The site on the mRNA interferase RelE/StbE from Fodinibius posed a mixed chemical problem. It combined a beta strand, where a partner could find backbone hydrogen bonds, with helices whose hydrophobic side chains lay among charged ones. A binder had to cover the greasy surface without stranding a charge. The structures and binding effects described here all came from computational prediction, and none was measured in a laboratory.

Target: MPRSYNVVFSKRARRDIKKMDPDAQAQIIEAAEALAENPRPQSSKPMRGEYKGFWRERTGNYRIIYEIQDQKLVVFVIRAGHRKDIYT

Starting nanobody: QVQLVESVGGLVQPGDSLRLSCAASGPTSSIKNYAWFRQVPGKEREFVSHIMWNGITEYADSVEGRFTISRDSAKRTVYLQMNTLAPEDTAAYYCAAAVRAAPLFDEPKSYDSWGQGTLVTVSS

Predicted starting complex, target first:
């Protein structure tokens, strides 16, 4: 059976999400929930450079940057936000 | 349908310890996250602690090192061990549960089920 992951938001990711409007928060949370069932969806891709080892999920104009910890069954989200703001 | 019932709280002195329990009933196998929140009258509910089904825990800065969350799956019970209690810990303590895997664990709206609350008073 497919294993379900837990999603953990870093302190920075929680701050990122909380400053967004409610619709954006809901959209990001729903995308993060989907990562619990499939941490490597087609909409996500591995990152390179200084974010090597992290993944980026896309949902509309929003992005989620996260790590997949397969042995712990954890998706660890380090950043979330609008695509134009996520790397600042 | 998940029901959560907190143990009786109490009146204690500064420096004392108290252990709260939260008994879960109903379809508890679907629960992925448990938390404790507390509330002082006139203020919003404040995050205290969170535990995931895989055992990962989180704590509010104000209680880290003094409080410990734990669970016993066989008893369907979550505990909050509160050590070195101070008057500022006086509050109604609430147990909460979520079936979703991605709660913003420090936000009350992330939780689907709530206990009725139990009062803890630390005398000044």
């Amino acid at each position: 059976m497919p294993r379900s992951y837990n999603v953990v938001f870093s302190k920075r990711a929680r701050r990122d999400i909380k400053k967004m409007d409610p619709d954006a928060q809901a959209q990001i949370i729903e995308a993060a929930e989907a990562l619990a069932e499939n941490p490597r969806p087609q909409s996500s891709k591995p990152m390179r450079g200084e974010y090597k080892g992290f993944w980026r999920e896309r949902t509309g104009n929003y992005r989620i940057i996260y790590e997949i910890q397969d042995q712990k069954l954890v998706v660890f989200v380090i950043r979330a936000g609008h695509r134009k703001d996520i790397y600042t | 349908q998940v029901q959560l019932v907190e143990s009786v709280g109490g009146l204690v002195q500064p420096g004392d310890s108290l252990r709260l329990s939260c008994a879960a009933s109903g379809p508890t196998s679907s629960i992925k996250n448990y938390a404790w929140f507390r509330q002082v009258p006139g203020k919003e509910r404040e995050f205290v602690s969170h535990i995931m089904w895989n055992g990962i825990t989180e704590y509010a800065d104000s209680v880290e090192g003094r409080f410990t969350i734990s669970r016993d799956s066989a008893k369907r019970t979550v505990y909050l061990q509160m050590n070195t209690l101070a008057p500022e810990d006086t509050a109604a303590y609430y147990c909460a549960a979520a079936v979703r895997a991605a709660p913003l664990f420090d936000e009350p709206k992330s939780y689907d089920s709530w206990g009725q609350g139990t009062l803890v008073t630390v005398s000044s």

Numbering runs sequentially along each chain, with no antibody scheme. The nanobody initially set CDR2 against the target's strand around N6 and V8, and CDR3 across F9 and the helices. Each trial was compared with the reference, meaning the best design up to then.

## Trial 1: A101N

The A101N variant lost predicted affinity. In the binder's CDR3, A101 had hydrogen-bonded through its backbone to target V7 and E33. With asparagine there was no reliable pose, so the contacts could not show what went wrong.

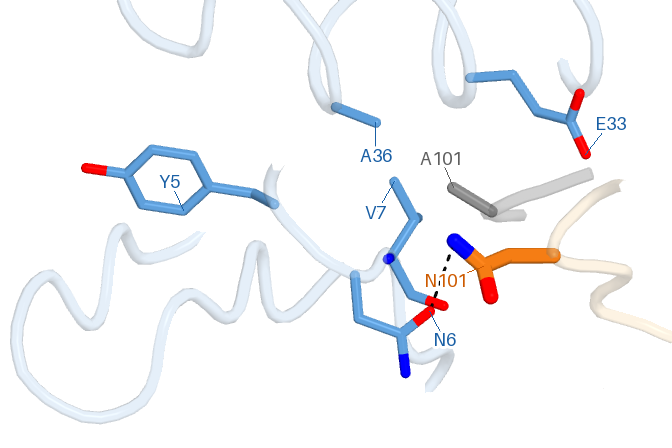
A101N near target V7 and E33, with the old side chain in gray, the new one in orange and target residues in blue. Each close-up shows one of several predicted models, with close polar atoms joined by dashes; the discussion ignores those that don't recur across predictions.

## Trial 2: D106Y

The outcome of D106Y was a predicted loss of binding. CDR3 residue D106 had formed salt bridges with R14 and K18 on a target helix. The variant could not be placed with confidence, plausibly because neutral tyrosine cannot balance those positive charges.

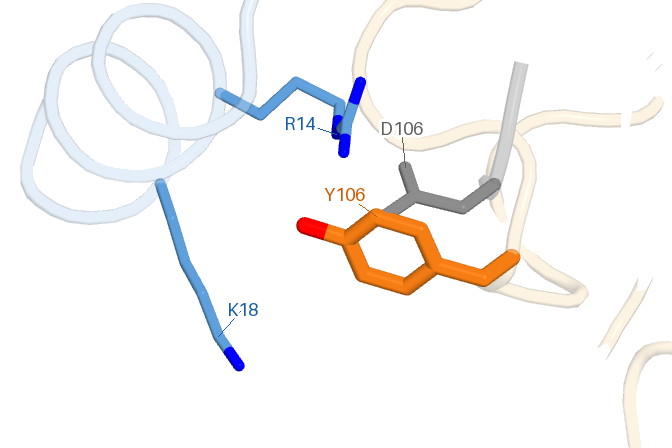
D106Y beside target R14 and K18.

## Trial 3: F105L

With F105L, the modelled interaction suffered badly. The binder's F105 had lain against target R14, and the leucine variant gave no dependable pose. A flat aromatic ring can stack on arginine, which may be why hydrophobicity alone was not enough.

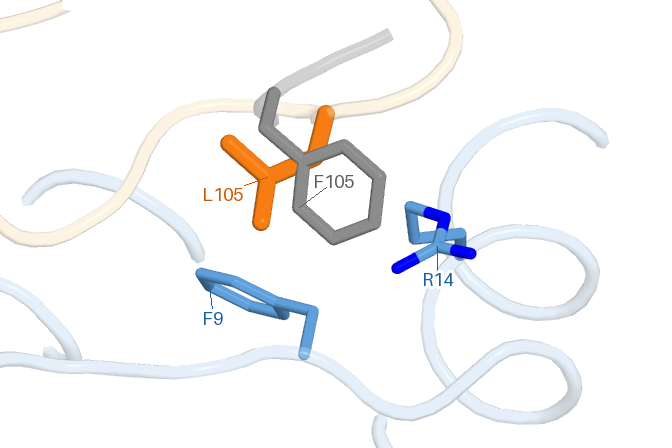
F105L with target F9 and R14.

## Trial 4: K109V

For K109V, the predicted change in binding was a decrease. CDR3 residue K109 had hydrogen-bonded to target Q25. Valine is short and has no side-chain donor, a likely cost, although the variant's placement was too uncertain to confirm it.

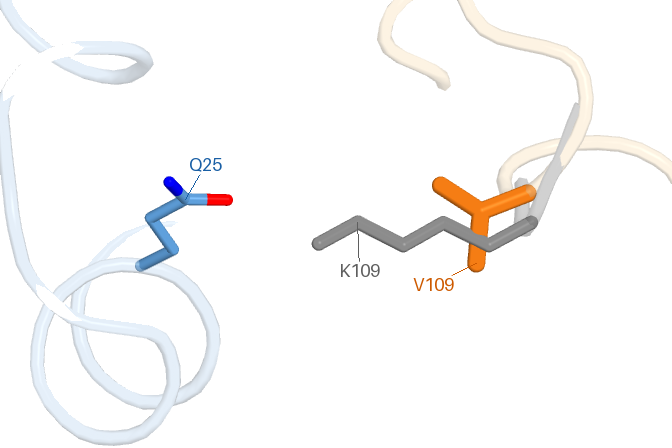
K109V next to target Q25.

## Trial 5: N54L+R100S+F105D

For N54L+R100S+F105D, the model expected binding to fall sharply. In CDR2, N54 had touched target N6 and hydrogen-bonded to the K72 backbone. In CDR3, R100 had paired with target E33 and F105 had rested on R14. No convincing pose emerged. Losing the ring was a suspect after F105L, but the blame could not be divided among the replacements.

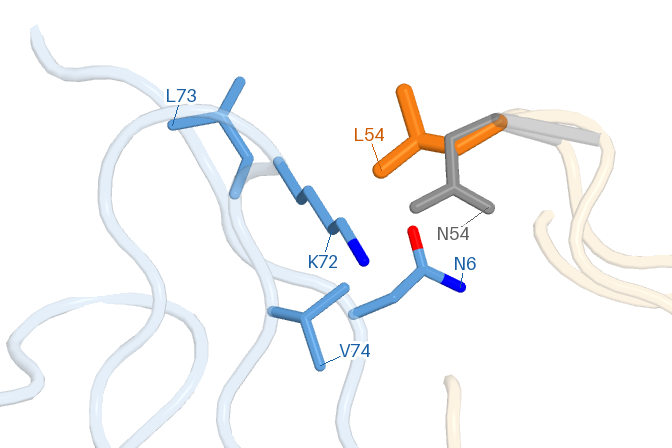
N54L near target N6 and K72, with the variant laid onto the earlier design's pose.

## Trial 6: A101K

The A101K variant roughly matched the reference in predicted affinity. In place of alanine's backbone bonds to target V7 and E33, lysine hydrogen-bonded to S4, packed against A36 and formed a salt bridge with E37. The binder's L104 also lost touch with target R14. Gains and losses apparently cancelled, and the starting design remained the reference. Since lysine fitted, size alone was unlikely to explain A101N.

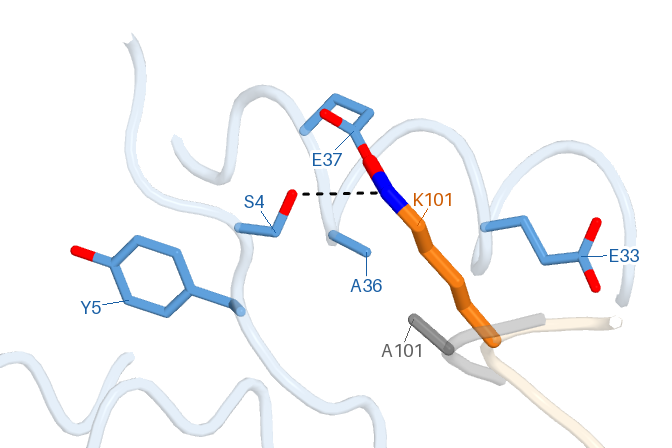
A101K with target S4, E33, A36 and E37.

## Trial 7: N54Y

N54Y resulted in weaker predicted binding. The binder's small N54 amide had sat against target N6 and reached the backbone of K72. Tyrosine probably could not reproduce that short-range bond, and the complex was not confidently modelled.

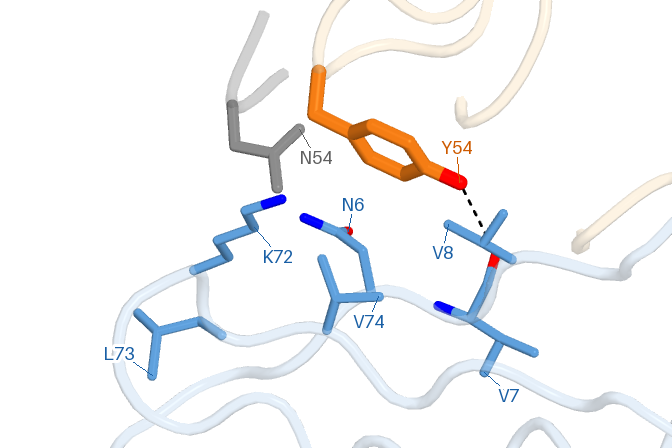
N54Y near target N6, K72 and V74.

## Trial 8: D106R

The predicted interaction suffered with D106R. It put a positive charge where the binder's aspartate had paired with target R14 and K18, and no trustworthy pose was found. Together with D106Y, this suggested that the position preferred a small acidic side chain.

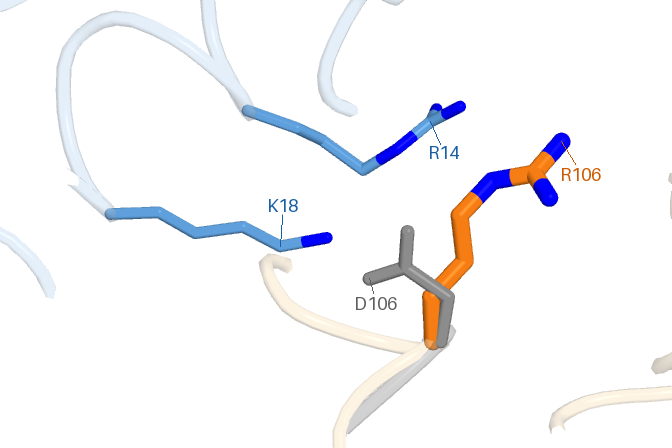
D106R beside target R14 and K18, with the variant laid onto the earlier design's pose.

## Trial 9: I56E

I56E brought an increase in computed binding and became the reference. CDR2 residue I56 had only grazed target V74, and glutamate found no steady partner. The pose shifted, however. Binder K32 gained a hydrogen bond to target N6, E58 a salt bridge with R14, and R100 packing against E33. Binder M52 lost its contact with target N6, D61 with K11, and A102 with V7. Any benefit therefore seemed indirect.

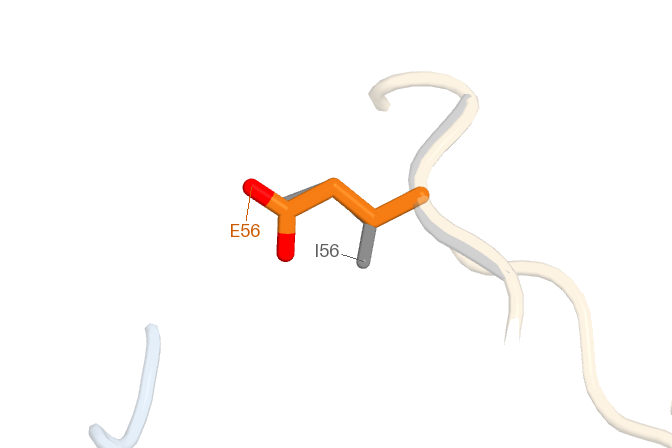
I56E, with the old binder laid onto the new pose and no target residue close enough to draw.

## Trial 10: P103F

For P103F, binding was expected to fall. In the reference, CDR3 residue P103 had nestled against target F9, I17 and I29, whereas phenylalanine only brushed F9 in a shifted pose. Binder K32 moved its hydrogen bond from target N6 to S4, while M52 and W53 gained contacts with N6. Binder E58 lost target R14, and A101 lost V7. The large ring may have been unable to settle where proline had.

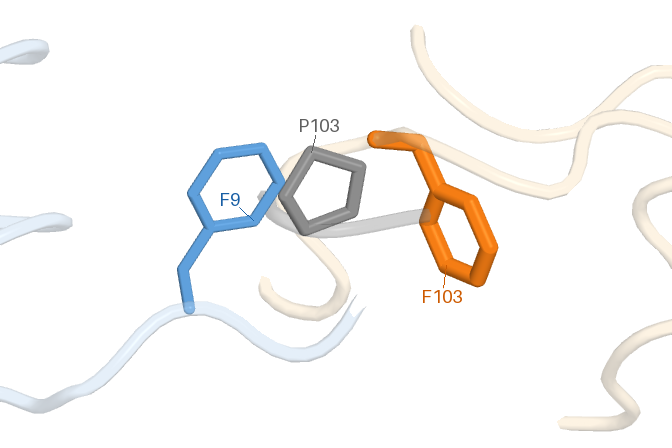
P103F near target F9, with the old binder laid onto the new pose.

## Trial 11: W53S

The W53S variant showed a large loss of predicted affinity. CDR2 residue W53 had covered N6 and V74 on the target's strands. Serine offers far less surface, and this reference apparently depended on the packing, since the variant had no reliable pose.

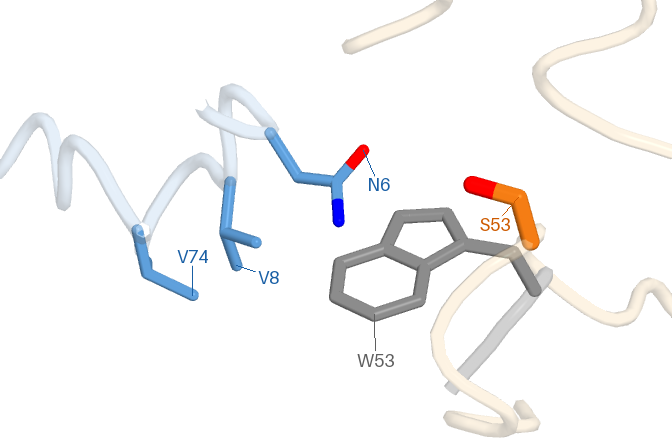
W53S with target N6, V8 and V74.

## Trial 12: L104Y

The outcome of L104Y was a large predicted loss of binding. CDR3 residue L104 had fitted against target I17, K18 and Q25. The tyrosine variant could not be placed confidently, perhaps because of the rigid ring or the polar hydroxyl.

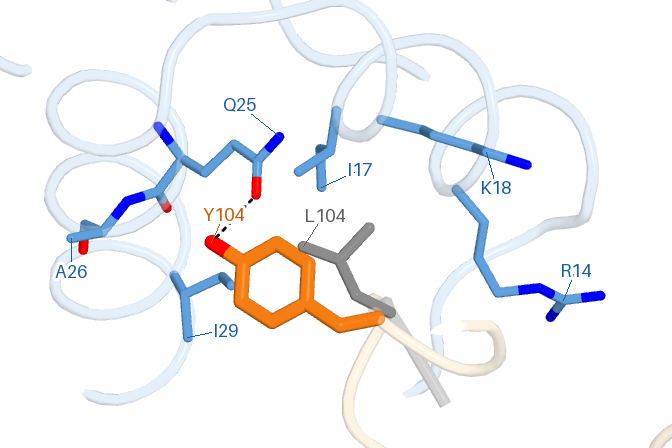
L104Y among target I17, K18, Q25 and I29.

## Trial 13: L104F

The modelled interaction suffered heavily with L104F. Leucine's packing against target I17, K18 and Q25 again gave way to an uncertain pose. Phenylalanine has no hydroxyl, so ring size and shape became the likelier explanation for both results.

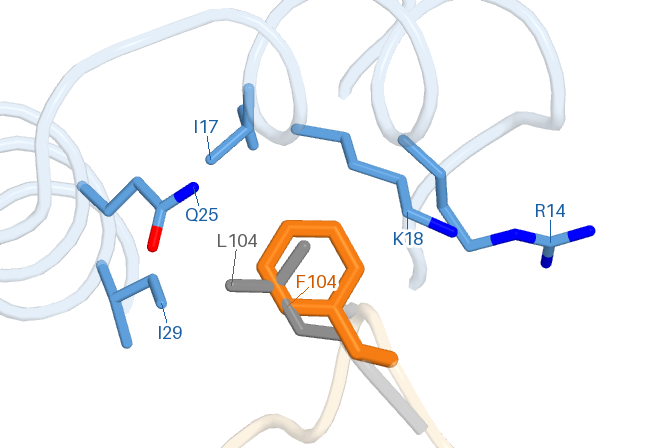
L104F among target I17, K18, Q25 and I29.

## Trial 14: E107A

For E107A, the predicted change was a steep decrease in binding. The binder's E107 had formed a salt bridge with target K18, and without it no dependable pose appeared. As at position 106, this basic stretch of helix seemed to need an acidic partner.

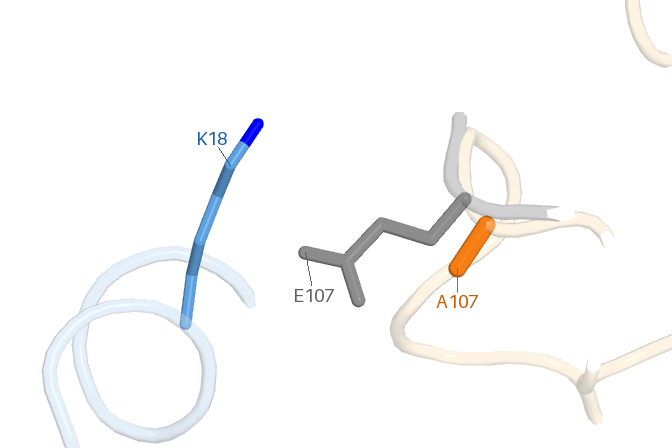
E107A beside target K18.

## Trial 15: P103V

For P103V, the model expected binding to rise, and it became the reference. Valine gave up proline's packing on target F9, I17 and I29 and only skimmed F9. As the pose shifted, binder M52 and N54 gained packing on target N6, and A102 on V7. Binder K32 lost its bond to target N6, E58 its bridge to R14, and A101 its contact with V7. Phenylalanine had touched just as little, so direct contacts did not explain the difference. The smaller valine may have let its neighbours seat better.

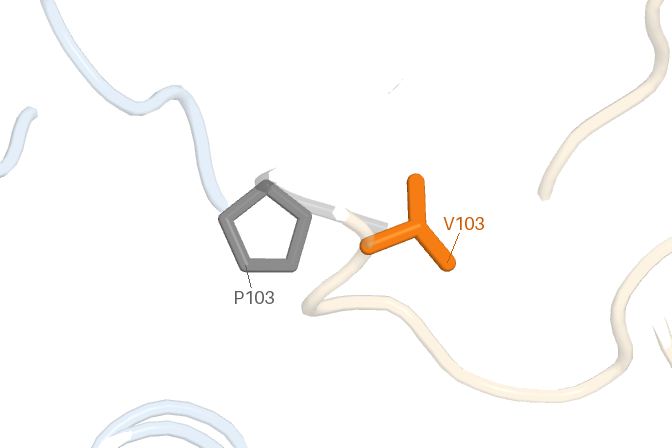
P103V, with the old binder laid onto the new pose and no target residue close enough to draw.

## Trial 16: M52Y

The M52Y variant gained predicted affinity and was carried forward. CDR2 residue M52 had touched target N6 and V8, while tyrosine packed on V8 alone. A rigid ring may have covered that valine better than flexible methionine did, though the contacts alone did not account for the gain.

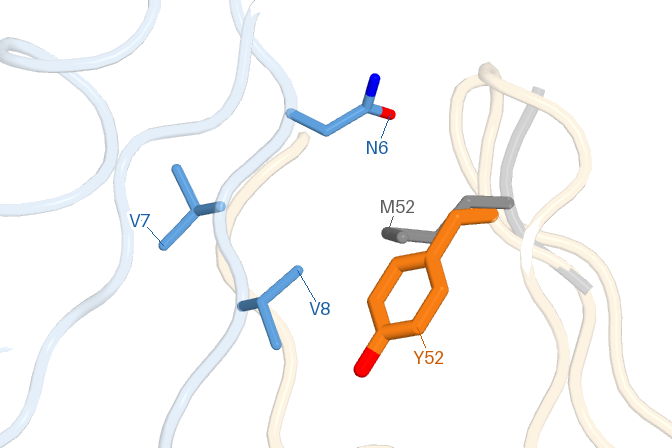
M52Y with target N6, V7 and V8.

## Trial 17: W53S+E56I+S110H

The outcome of W53S+E56I+S110H was a predicted gain in binding, and all three replacements were kept. Binder W53 had by then been hydrogen-bonding to target N6 through its backbone, and serine also bonded to N6. Position 56 returned to isoleucine, trading a faint touch on target K72 for light ones on V8 and V74. In CDR3, S110 had lacked a steady partner, whereas histidine packed on target I29. Binder L104 also gained contact with target K18.

No single replacement could take the credit. W53S alone had been very costly in an earlier reference, so its effect seemed to depend on context, perhaps because the tryptophan was no longer packing on the strands.

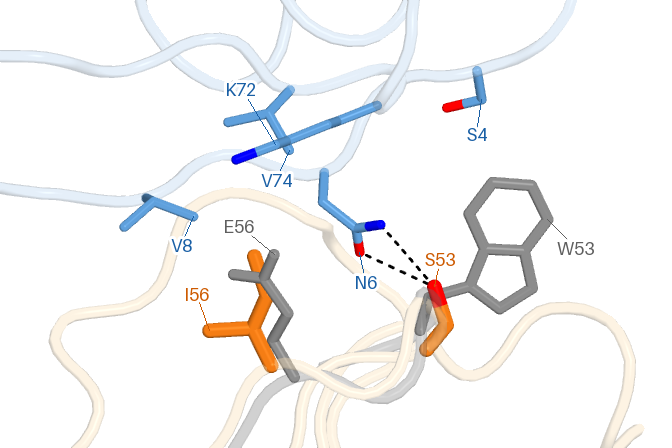
W53S+E56I with target N6, V8, K72 and V74.

## What the predictions favored

That last variant was the best overall. It carried M52Y+W53S+P103V+S110H relative to the start, with far better predicted binding and a confidently modelled interface.

Final nanobody: QVQLVESVGGLVQPGDSLRLSCAASGPTSSIKNYAWFRQVPGKEREFVSHIYSNGITEYADSVEGRFTISRDSAKRTVYLQMNTLAPEDTAAYYCAAAVRAAVLFDEPKHYDSWGQGTLVTVSS

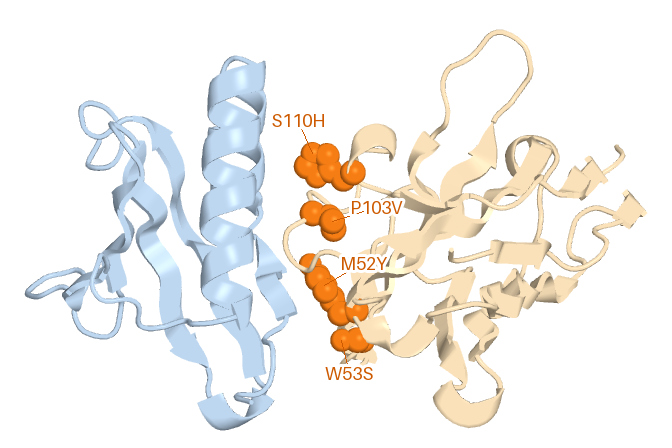
The whole final complex, with the target in pale blue, the binder in pale orange and side chains that differ from the start as orange spheres.

The predictions favored a CDR3 with compact nonpolar residues at its centre. Binder A102 lay against target V7, F9, A32 and E33, and the backbones of A101 and A102 bonded to E33. L104 fitted among target F9, R14, I17, K18 and I29, with valine preferred at the neighbouring position 103. The basic helix called for an aromatic F105 against target R14 and acidic D106 and E107 near K18, while H110 added cover on I29.

Along the target's strand and the loop before it, the favored binder had Y52 on V8, small polar S53 and N54 at N6, and K32 hydrogen-bonding to S4. The predictions argued against aromatic rings at binder positions 54, 103 and 104, and against giving up the ring at 105, either acid at 106 and 107, or the lysine at 109. Shrinking position 53 was favored only in a later pose and alongside other replacements.